Client: The target is a LexA family protein from an unclassified Clostridium: MARNFKQSFFLRIKGETMINKSINDGDYVVINKQDCANIGDIVAVDIEGDATLKTYKTMGGKILLMPENDDYEPIMLEEEQFSIIGVAVGIIKEN

The starting nanobody, numbered sequentially, is: EVQLVESGGGLVQPGGSLRLSCAASGGTSSDTIMGWFRQAPGKEREFVAAIRFSNGSAAYADSVKGRFTISADNSKNTAYLQMNSLKPEDTAVYYCAKSRTVYSVDWGQGTLVTVSS

Structure prediction before any mutation:
């Protein structure tokens, strides 16, 4: 198989870090597996073994991972401090 | 044991319609998500549509909105993809997907859809 389609998945959302994008606790997000992203994409990232959704941005040559909730702080990282699991391409609401 | 039984592909002219089916022979639950991804020759796989069995909530790729409709029959553990107004760019192998765990997905064998004169 020359394709990686079996690595795409449906991620169940826990918590409220992305509520300003209408992604709420209990929703599923369709993740298209890939290791790169465009500025503005919602990405699934692995940070020290923990997967999370953030909006992907850059600032001053560094990576900026933005929560979409005013109560949470952005994360400024070097490339080696995280890995991109994939890009969100759909939202399947709980309600 | 067969996990996902796919049907409904084939050759169709532009503007035509096809209906894909995917039955989960191992069953479904209220947390089940089923859907389709597709892959055209030489291209990356792309999301098409998915549906949540508990409430019928669906998501669609922008490229298929208004032309494709996904539905579920919970009593048959089956998802359906109605594909209308088909275009040559819809030509691809369509892979049924079913959620199993948070990070685990069951995949079908793929169904070829060819849209060509």
């Amino acid at each position: 198989m020359a394709r990686n389609f079996k690595q795409s998945f449906f991620l169940r959302i826990k918590g409220e870090t992305m509520i300003n994008k209408s992604i709420n606790d209990g929703d599923y997000v369709v993740i298209n597996k890939q290791d790169c992203a465009n500025i503005g994409d919602i990405v699934a990232v692995d940070i020290e073994g923990d997967a999370t959704l953030k909006t992907y941005k850059t600032m001053g040559g560094k990576i900026l991972l933005m929560p979409e909730n005013d109560d949470y702080e952005p994360i400024m990282l070097e490339e080696e401090q995280f890995s991109i699991i994939g890009v969100a391409v759909g939202i399947i609401k709980e309600n | 044991e067969v996990q996902l039984v796919e049907s409904g592909g084939g050759l169709v002219q532009p503007g035509g319609s096809l209906r894909l089916s995917c039955a989960a022979s191992g069953g479904t639950s209220s947390d089940t998500i089923m859907g389709w991804f597709r892959q055209a020759p030489g291209k990356e796989r792309e999301f098409v549509a998915a549906i949540r069995f508990s409430n019928g909530s669906a998501a669609y790729a922008d490229s298929v909105k208004g032309r494709f409709t996904i539905s579920a029959d919970n009593s048959k553990n089956t998802a359906y993809l109605q594909m209308n107004s088909l275009k040559p760019e819809d030509t691809a192998v369509y892979y049924c997907a079913k959620s199993r765990t948070v990070y685990s997905v069951d995949w079908g064998q793929g169904t070829l859809v060819t849209v060509s004169s």

Consultant: Every structure and binding outcome here is a computed prediction, not a measurement.

Client: What does V105S do in the binder's CDR3?

Consultant: It ranks lower. V105 rests against target F9 and F10, while the mutant has no reliable pose. Serine may offer these rings too little nonpolar surface in this sequence.

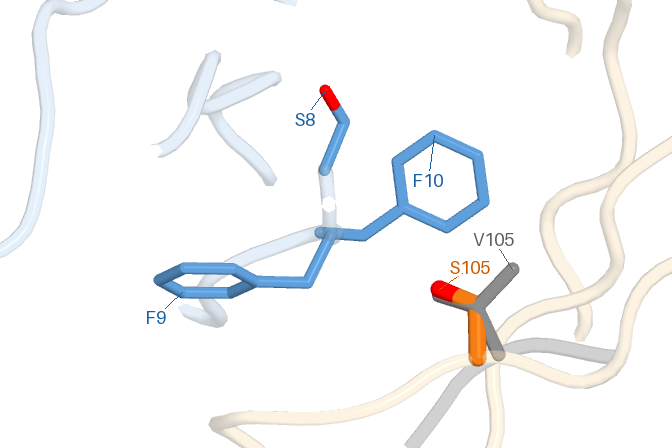
V105S near target S8, F9 and F10, with the old side chain gray, the new one orange and target residues blue. The close-ups each come from a single predicted structure, whose polar contacts are dashed; the text follows the consensus of the predictions, so the two can differ.

Client: And N55Q, in CDR2?

Consultant: The modelled interaction gets weaker. N55 hydrogen-bonds to the backbone of target K93 and E94. The mutant's placement is uncertain, but glutamine's extra carbon could carry the amide past those partners.

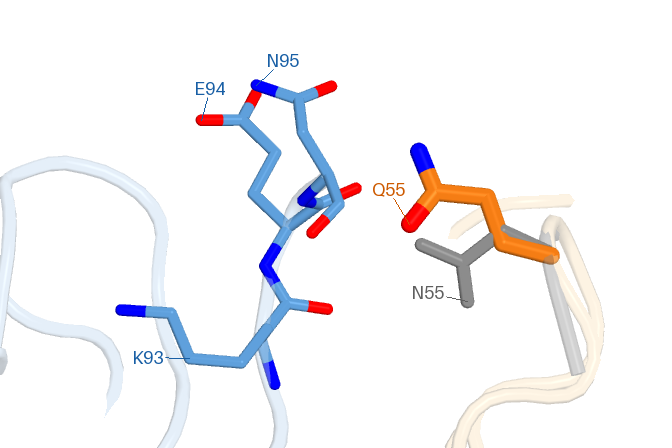
N55Q overlaid on the parent's pose, near target K93, E94 and N95.

Client: What about I33F, in CDR1?

Consultant: It is predicted to bind worse. I33 sits against a hydrophobic patch of target F10, Y28 and I92. No dependable pose emerges with phenylalanine, whose ring may be too bulky there.

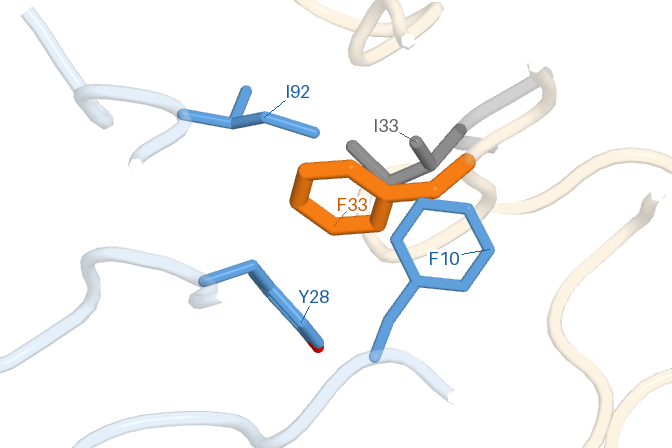
I33F beside target F10, Y28 and I92.

Client: How does I33Q/R52V fare?

Consultant: It ranks lower, with no clear binding mode. Glutamine brings a polar group to that patch. Valine removes CDR2's R52, which lies along target Y28, I92 and E94 and hydrogen-bonds to the G26 backbone, despite the like charge of target R12 nearby. Either loss could matter.

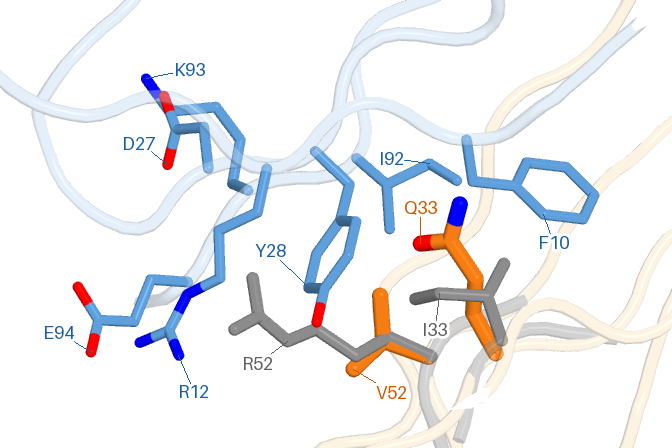
I33Q/R52V overlaid on the parent's pose, near target F10, R12, Y28, I92 and E94.

Client: And A50Y, in CDR2?

Consultant: This is predicted to be damaging. A50 only grazes target F10 and I92, and the mutant finds no convincing pose. The gap probably cannot hold a tyrosine.

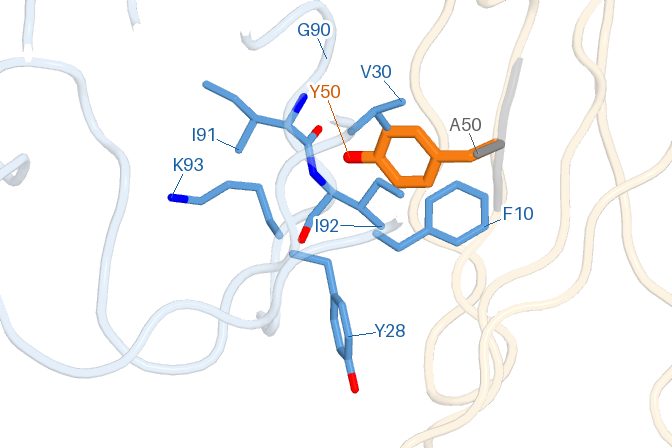
A50Y overlaid on the parent's pose, near target F10, Y28, V30 and I92.

Client: What happens with S99K, in CDR3?

Consultant: The modelled interaction gets stronger. Serine touches target F10, whereas lysine reaches Y28 too, plausibly by laying its long hydrocarbon stem along the rings. This becomes the parent sequence.

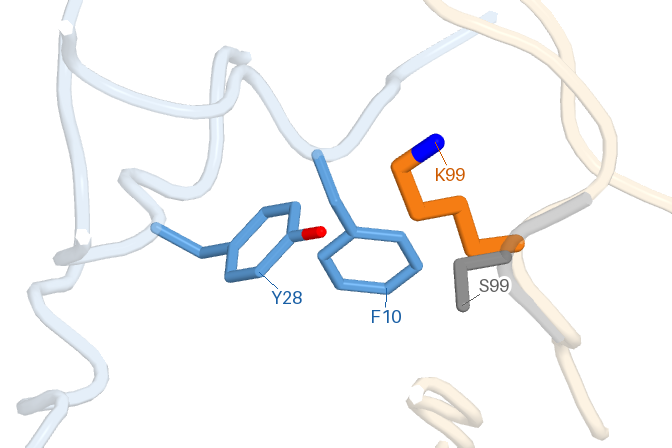
S99K beside target F10 and Y28.

Client: And R100K/V105S, both in CDR3?

Consultant: The pair ranks higher and is carried forward. Neither residue at 100 holds a steady target contact. Position 105 trades packing on target F9 and F10 for a hydrogen bond to the S8 backbone.

Elsewhere, binder K99 gains a hydrogen bond to the F10 backbone, A50 meets I92 and A97 meets F10. Binder I33 leaves I92, E44 loses a salt bridge to K6, and R52 loses a hydrogen bond to the K93 backbone. V105S alone ranked lower earlier, so its effect may depend on K99 or K100.

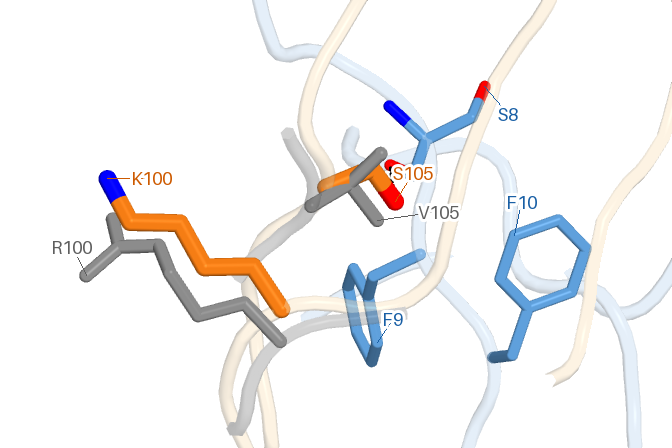
R100K/V105S, with target S8, F9 and F10.

Client: What about R52F/V102F/Y103L?

Consultant: It is predicted to bind far worse, with no trustworthy pose. Phenylalanine cannot make R52's side-chain hydrogen bonds. In CDR3, V102's light contact gives way to a bulky ring, while Y103 loses the ring lying against target F9, A51 and I85. Their effects cannot be separated.

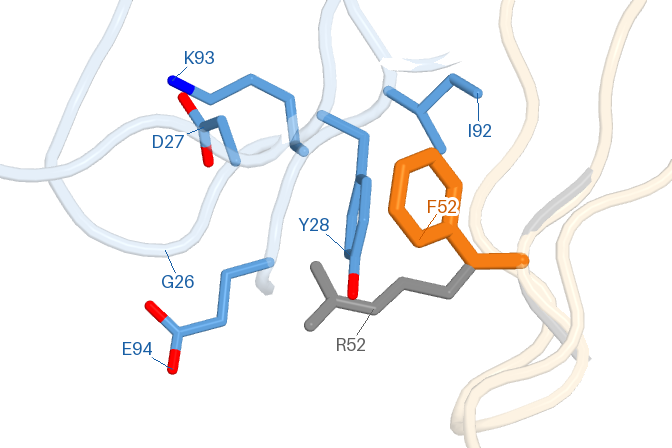
R52F overlaid on the parent's pose, near target G26, Y28, I92 and E94.

Client: And V102I alone?

Consultant: It is predicted to be tolerated, ranking about the same. Both side chains merely brush target F9, F10 and L11, so the extra carbon seems to add little. The parent keeps valine.

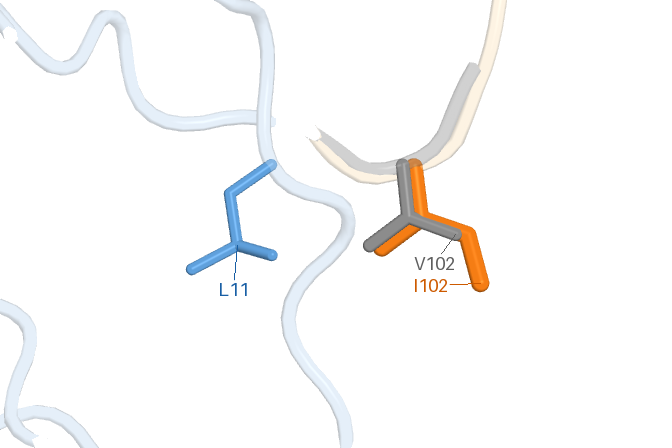
V102I beside target L11.

Client: What does S57M do in CDR2?

Consultant: It is predicted to be advantageous and joins the parent sequence. Serine's hydrogen bond to the backbone of target K93 gives way to packing against K93 and N95. Methionine's flexible length may suit this terminal stretch.

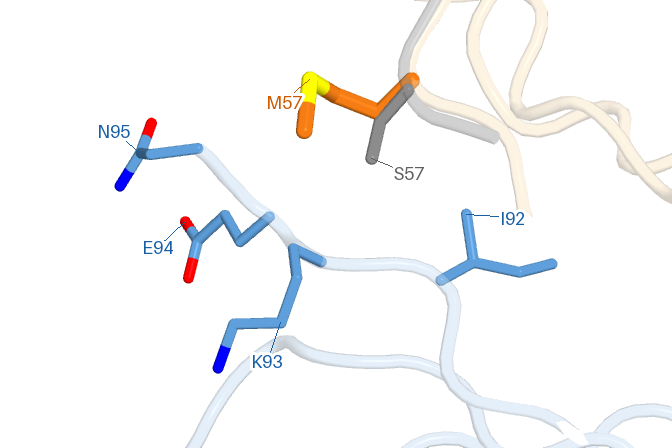
S57M near target I92, K93, E94 and N95.

Client: How about A58I/A59D/S105Q?

Consultant: The modelled interaction gets much weaker, and the pose is uncertain. In CDR2, A58 skims target I91 and I92, and A59 rests on I92. Added bulk or a charge could be awkward on that nonpolar surface, and glutamine may overshoot S105's partner, the target S8 backbone.

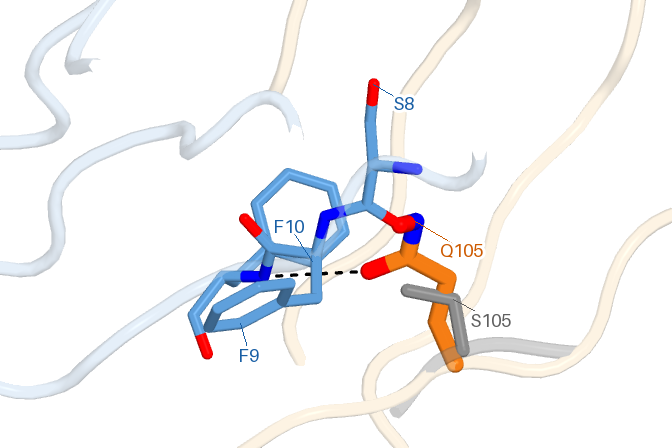
S105Q near target S8, F9 and F10.

Client: And I33K/Y103K/S104V?

Consultant: It ranks far lower, without a settled pose. Lysines replace I33, against target F10 and Y28, and Y103, against F9, while S104 had only slight contact with F9. Charges on these hydrophobic contacts are a plausible cause, though none is isolated.

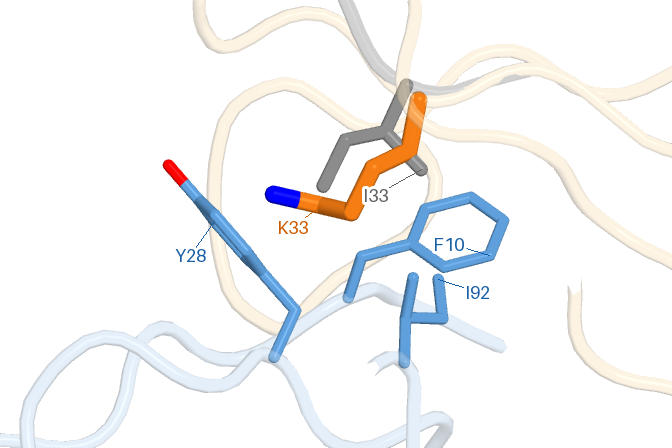
I33K overlaid on the parent's pose, near target F10, Y28 and I92.

Client: What about I33L/A59I?

Consultant: Predicted binding is far worse. Leucine keeps target F10 and Y28 and adds I92, while isoleucine at 59 keeps I92 and adds I91. These contacts do not explain the drop, but they show that touching more need not mean fitting better.

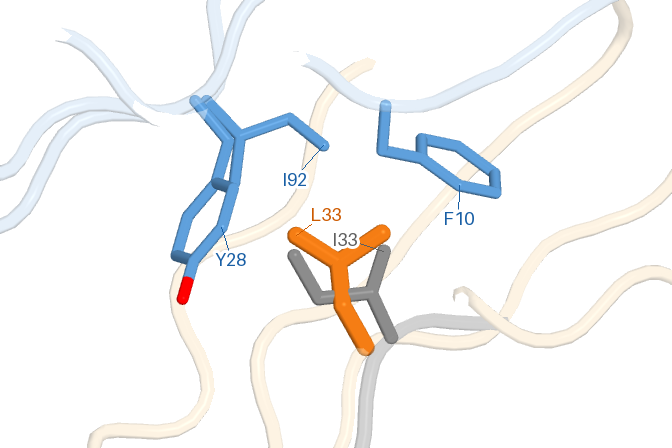
I33L beside target F10, Y28 and I92.

Client: And I33F/Y103L?

Consultant: This is predicted to be very damaging, leaving no reliable pose. I33F already ranked lower alone, and removing the Y103 ring from target F9 may compound the problem.

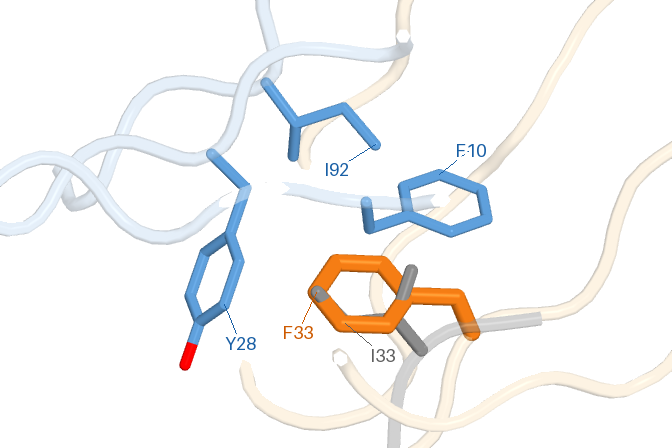
I33F with target F10, Y28 and I92.

Client: What does Y103V do?

Consultant: The modelled interaction gets weaker. Valine still touches target F9, but a short, branched side chain probably covers it less well than a flat ring.

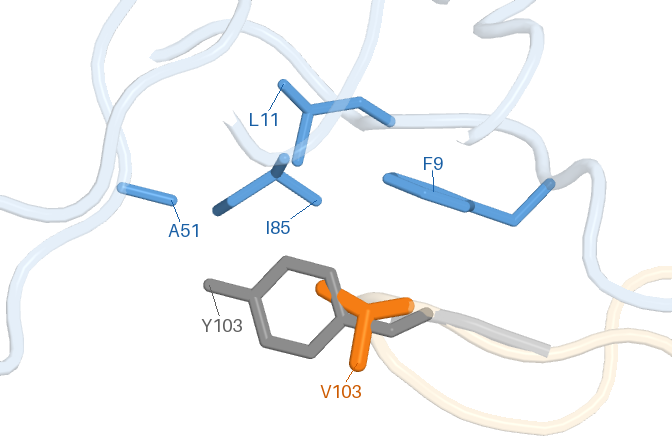
Y103V near target F9, L11, A51 and I85.

Client: And Y103F?

Consultant: The ranking is essentially unchanged, and the parent keeps tyrosine. Phenylalanine retains target F9 and also meets A51 and I85. Taken with Y103V, this suggests that the ring matters more than the hydroxyl.

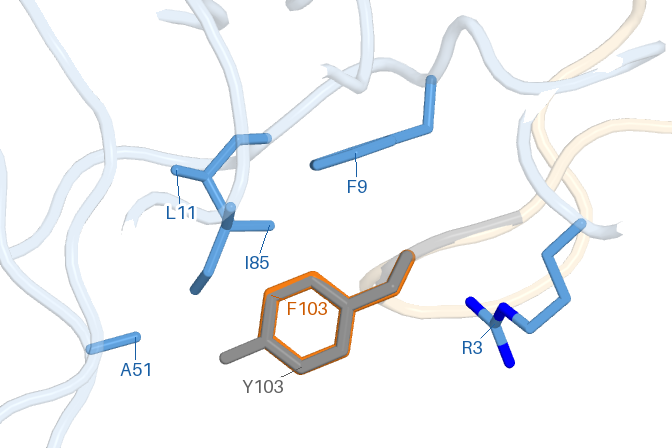
Y103F near target F9, L11, A51 and I85.

Client: How does I33S fare?

Consultant: It is predicted to bind worse. Serine still contacts target F10 and Y28. Binder D31 gains a salt bridge to R12 and a backbone hydrogen bond to Y28, while binder A59 loses I92. The new polar contacts apparently do not make up for the lost hydrophobic surface.

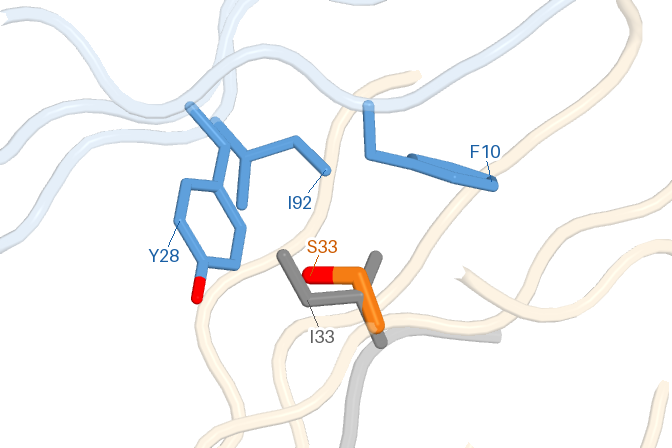
I33S beside target F10, Y28 and I92.

Client: And I33V/M57S/S105T?

Consultant: It ranks higher and becomes the parent sequence. V33 keeps target F10 and Y28, S57 exchanges methionine's packing for its original hydrogen bond to the K93 backbone, and T105 preserves the bond to the S8 backbone. Binder Y103 gains target F5 and L11, and A59 shifts from I92 to G90, while binder R45 loses F5 and A50 loses I92. No single mutation can take the credit.

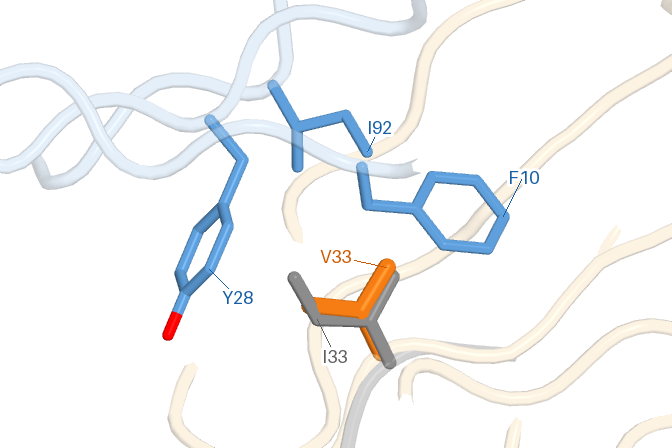
I33V beside target F10, Y28 and I92.

Client: Which design comes out best overall?

Consultant: That last mutant, which ranks far above the start and has a confidently predicted interface. It carries I33V/S99K/R100K/V105T: EVQLVESGGGLVQPGGSLRLSCAASGGTSSDTVMGWFRQAPGKEREFVAAIRFSNGSAAYADSVKGRFTISADNSKNTAYLQMNSLKPEDTAVYYCAKKKTVYSTDWGQGTLVTVSS

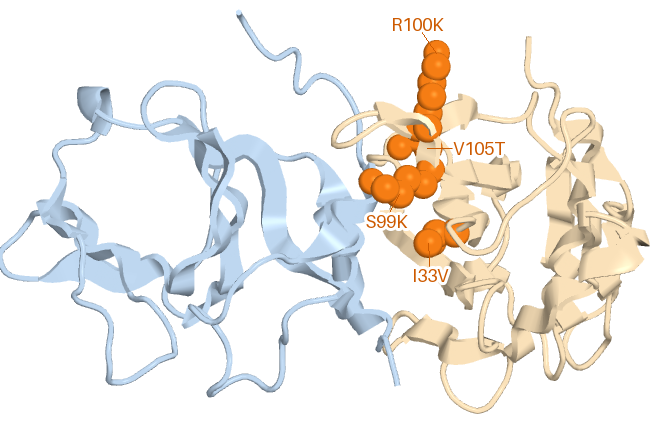
The final complex, with the target pale blue, the binder pale orange and side chains that differ from the start as orange spheres.

Client: So what does this target want from a binder?

Consultant: The predictions favor covering the hydrophobic strand surface around target F10, Y28 and V30. Binder position 33 suits a compact, branched hydrophobic residue, valine or isoleucine, with small A50 and A97 nearby and lysine at 99 spanning F10 and Y28. Framework F37 and F47, never varied, cover target V30, and W107 meets Q7 and S8. Position 103 wants an aromatic ring against target F9.

Around that core, the predictions favor hydrogen bonds to the target backbone: R52 to G26, N55 to K93 and E94, and, alongside K99 and K100, serine or threonine at 105 to S8. Position 57 accepts serine or methionine, depending on context.

They argue against large rings at 33 or 50, serine at 33, a longer amide at 55 and valine at 103. Charges at 33, 59 or 103, extra bulk at 58 or 59 and replacing R52 also look unfavorable, though that evidence comes only from combined mutations.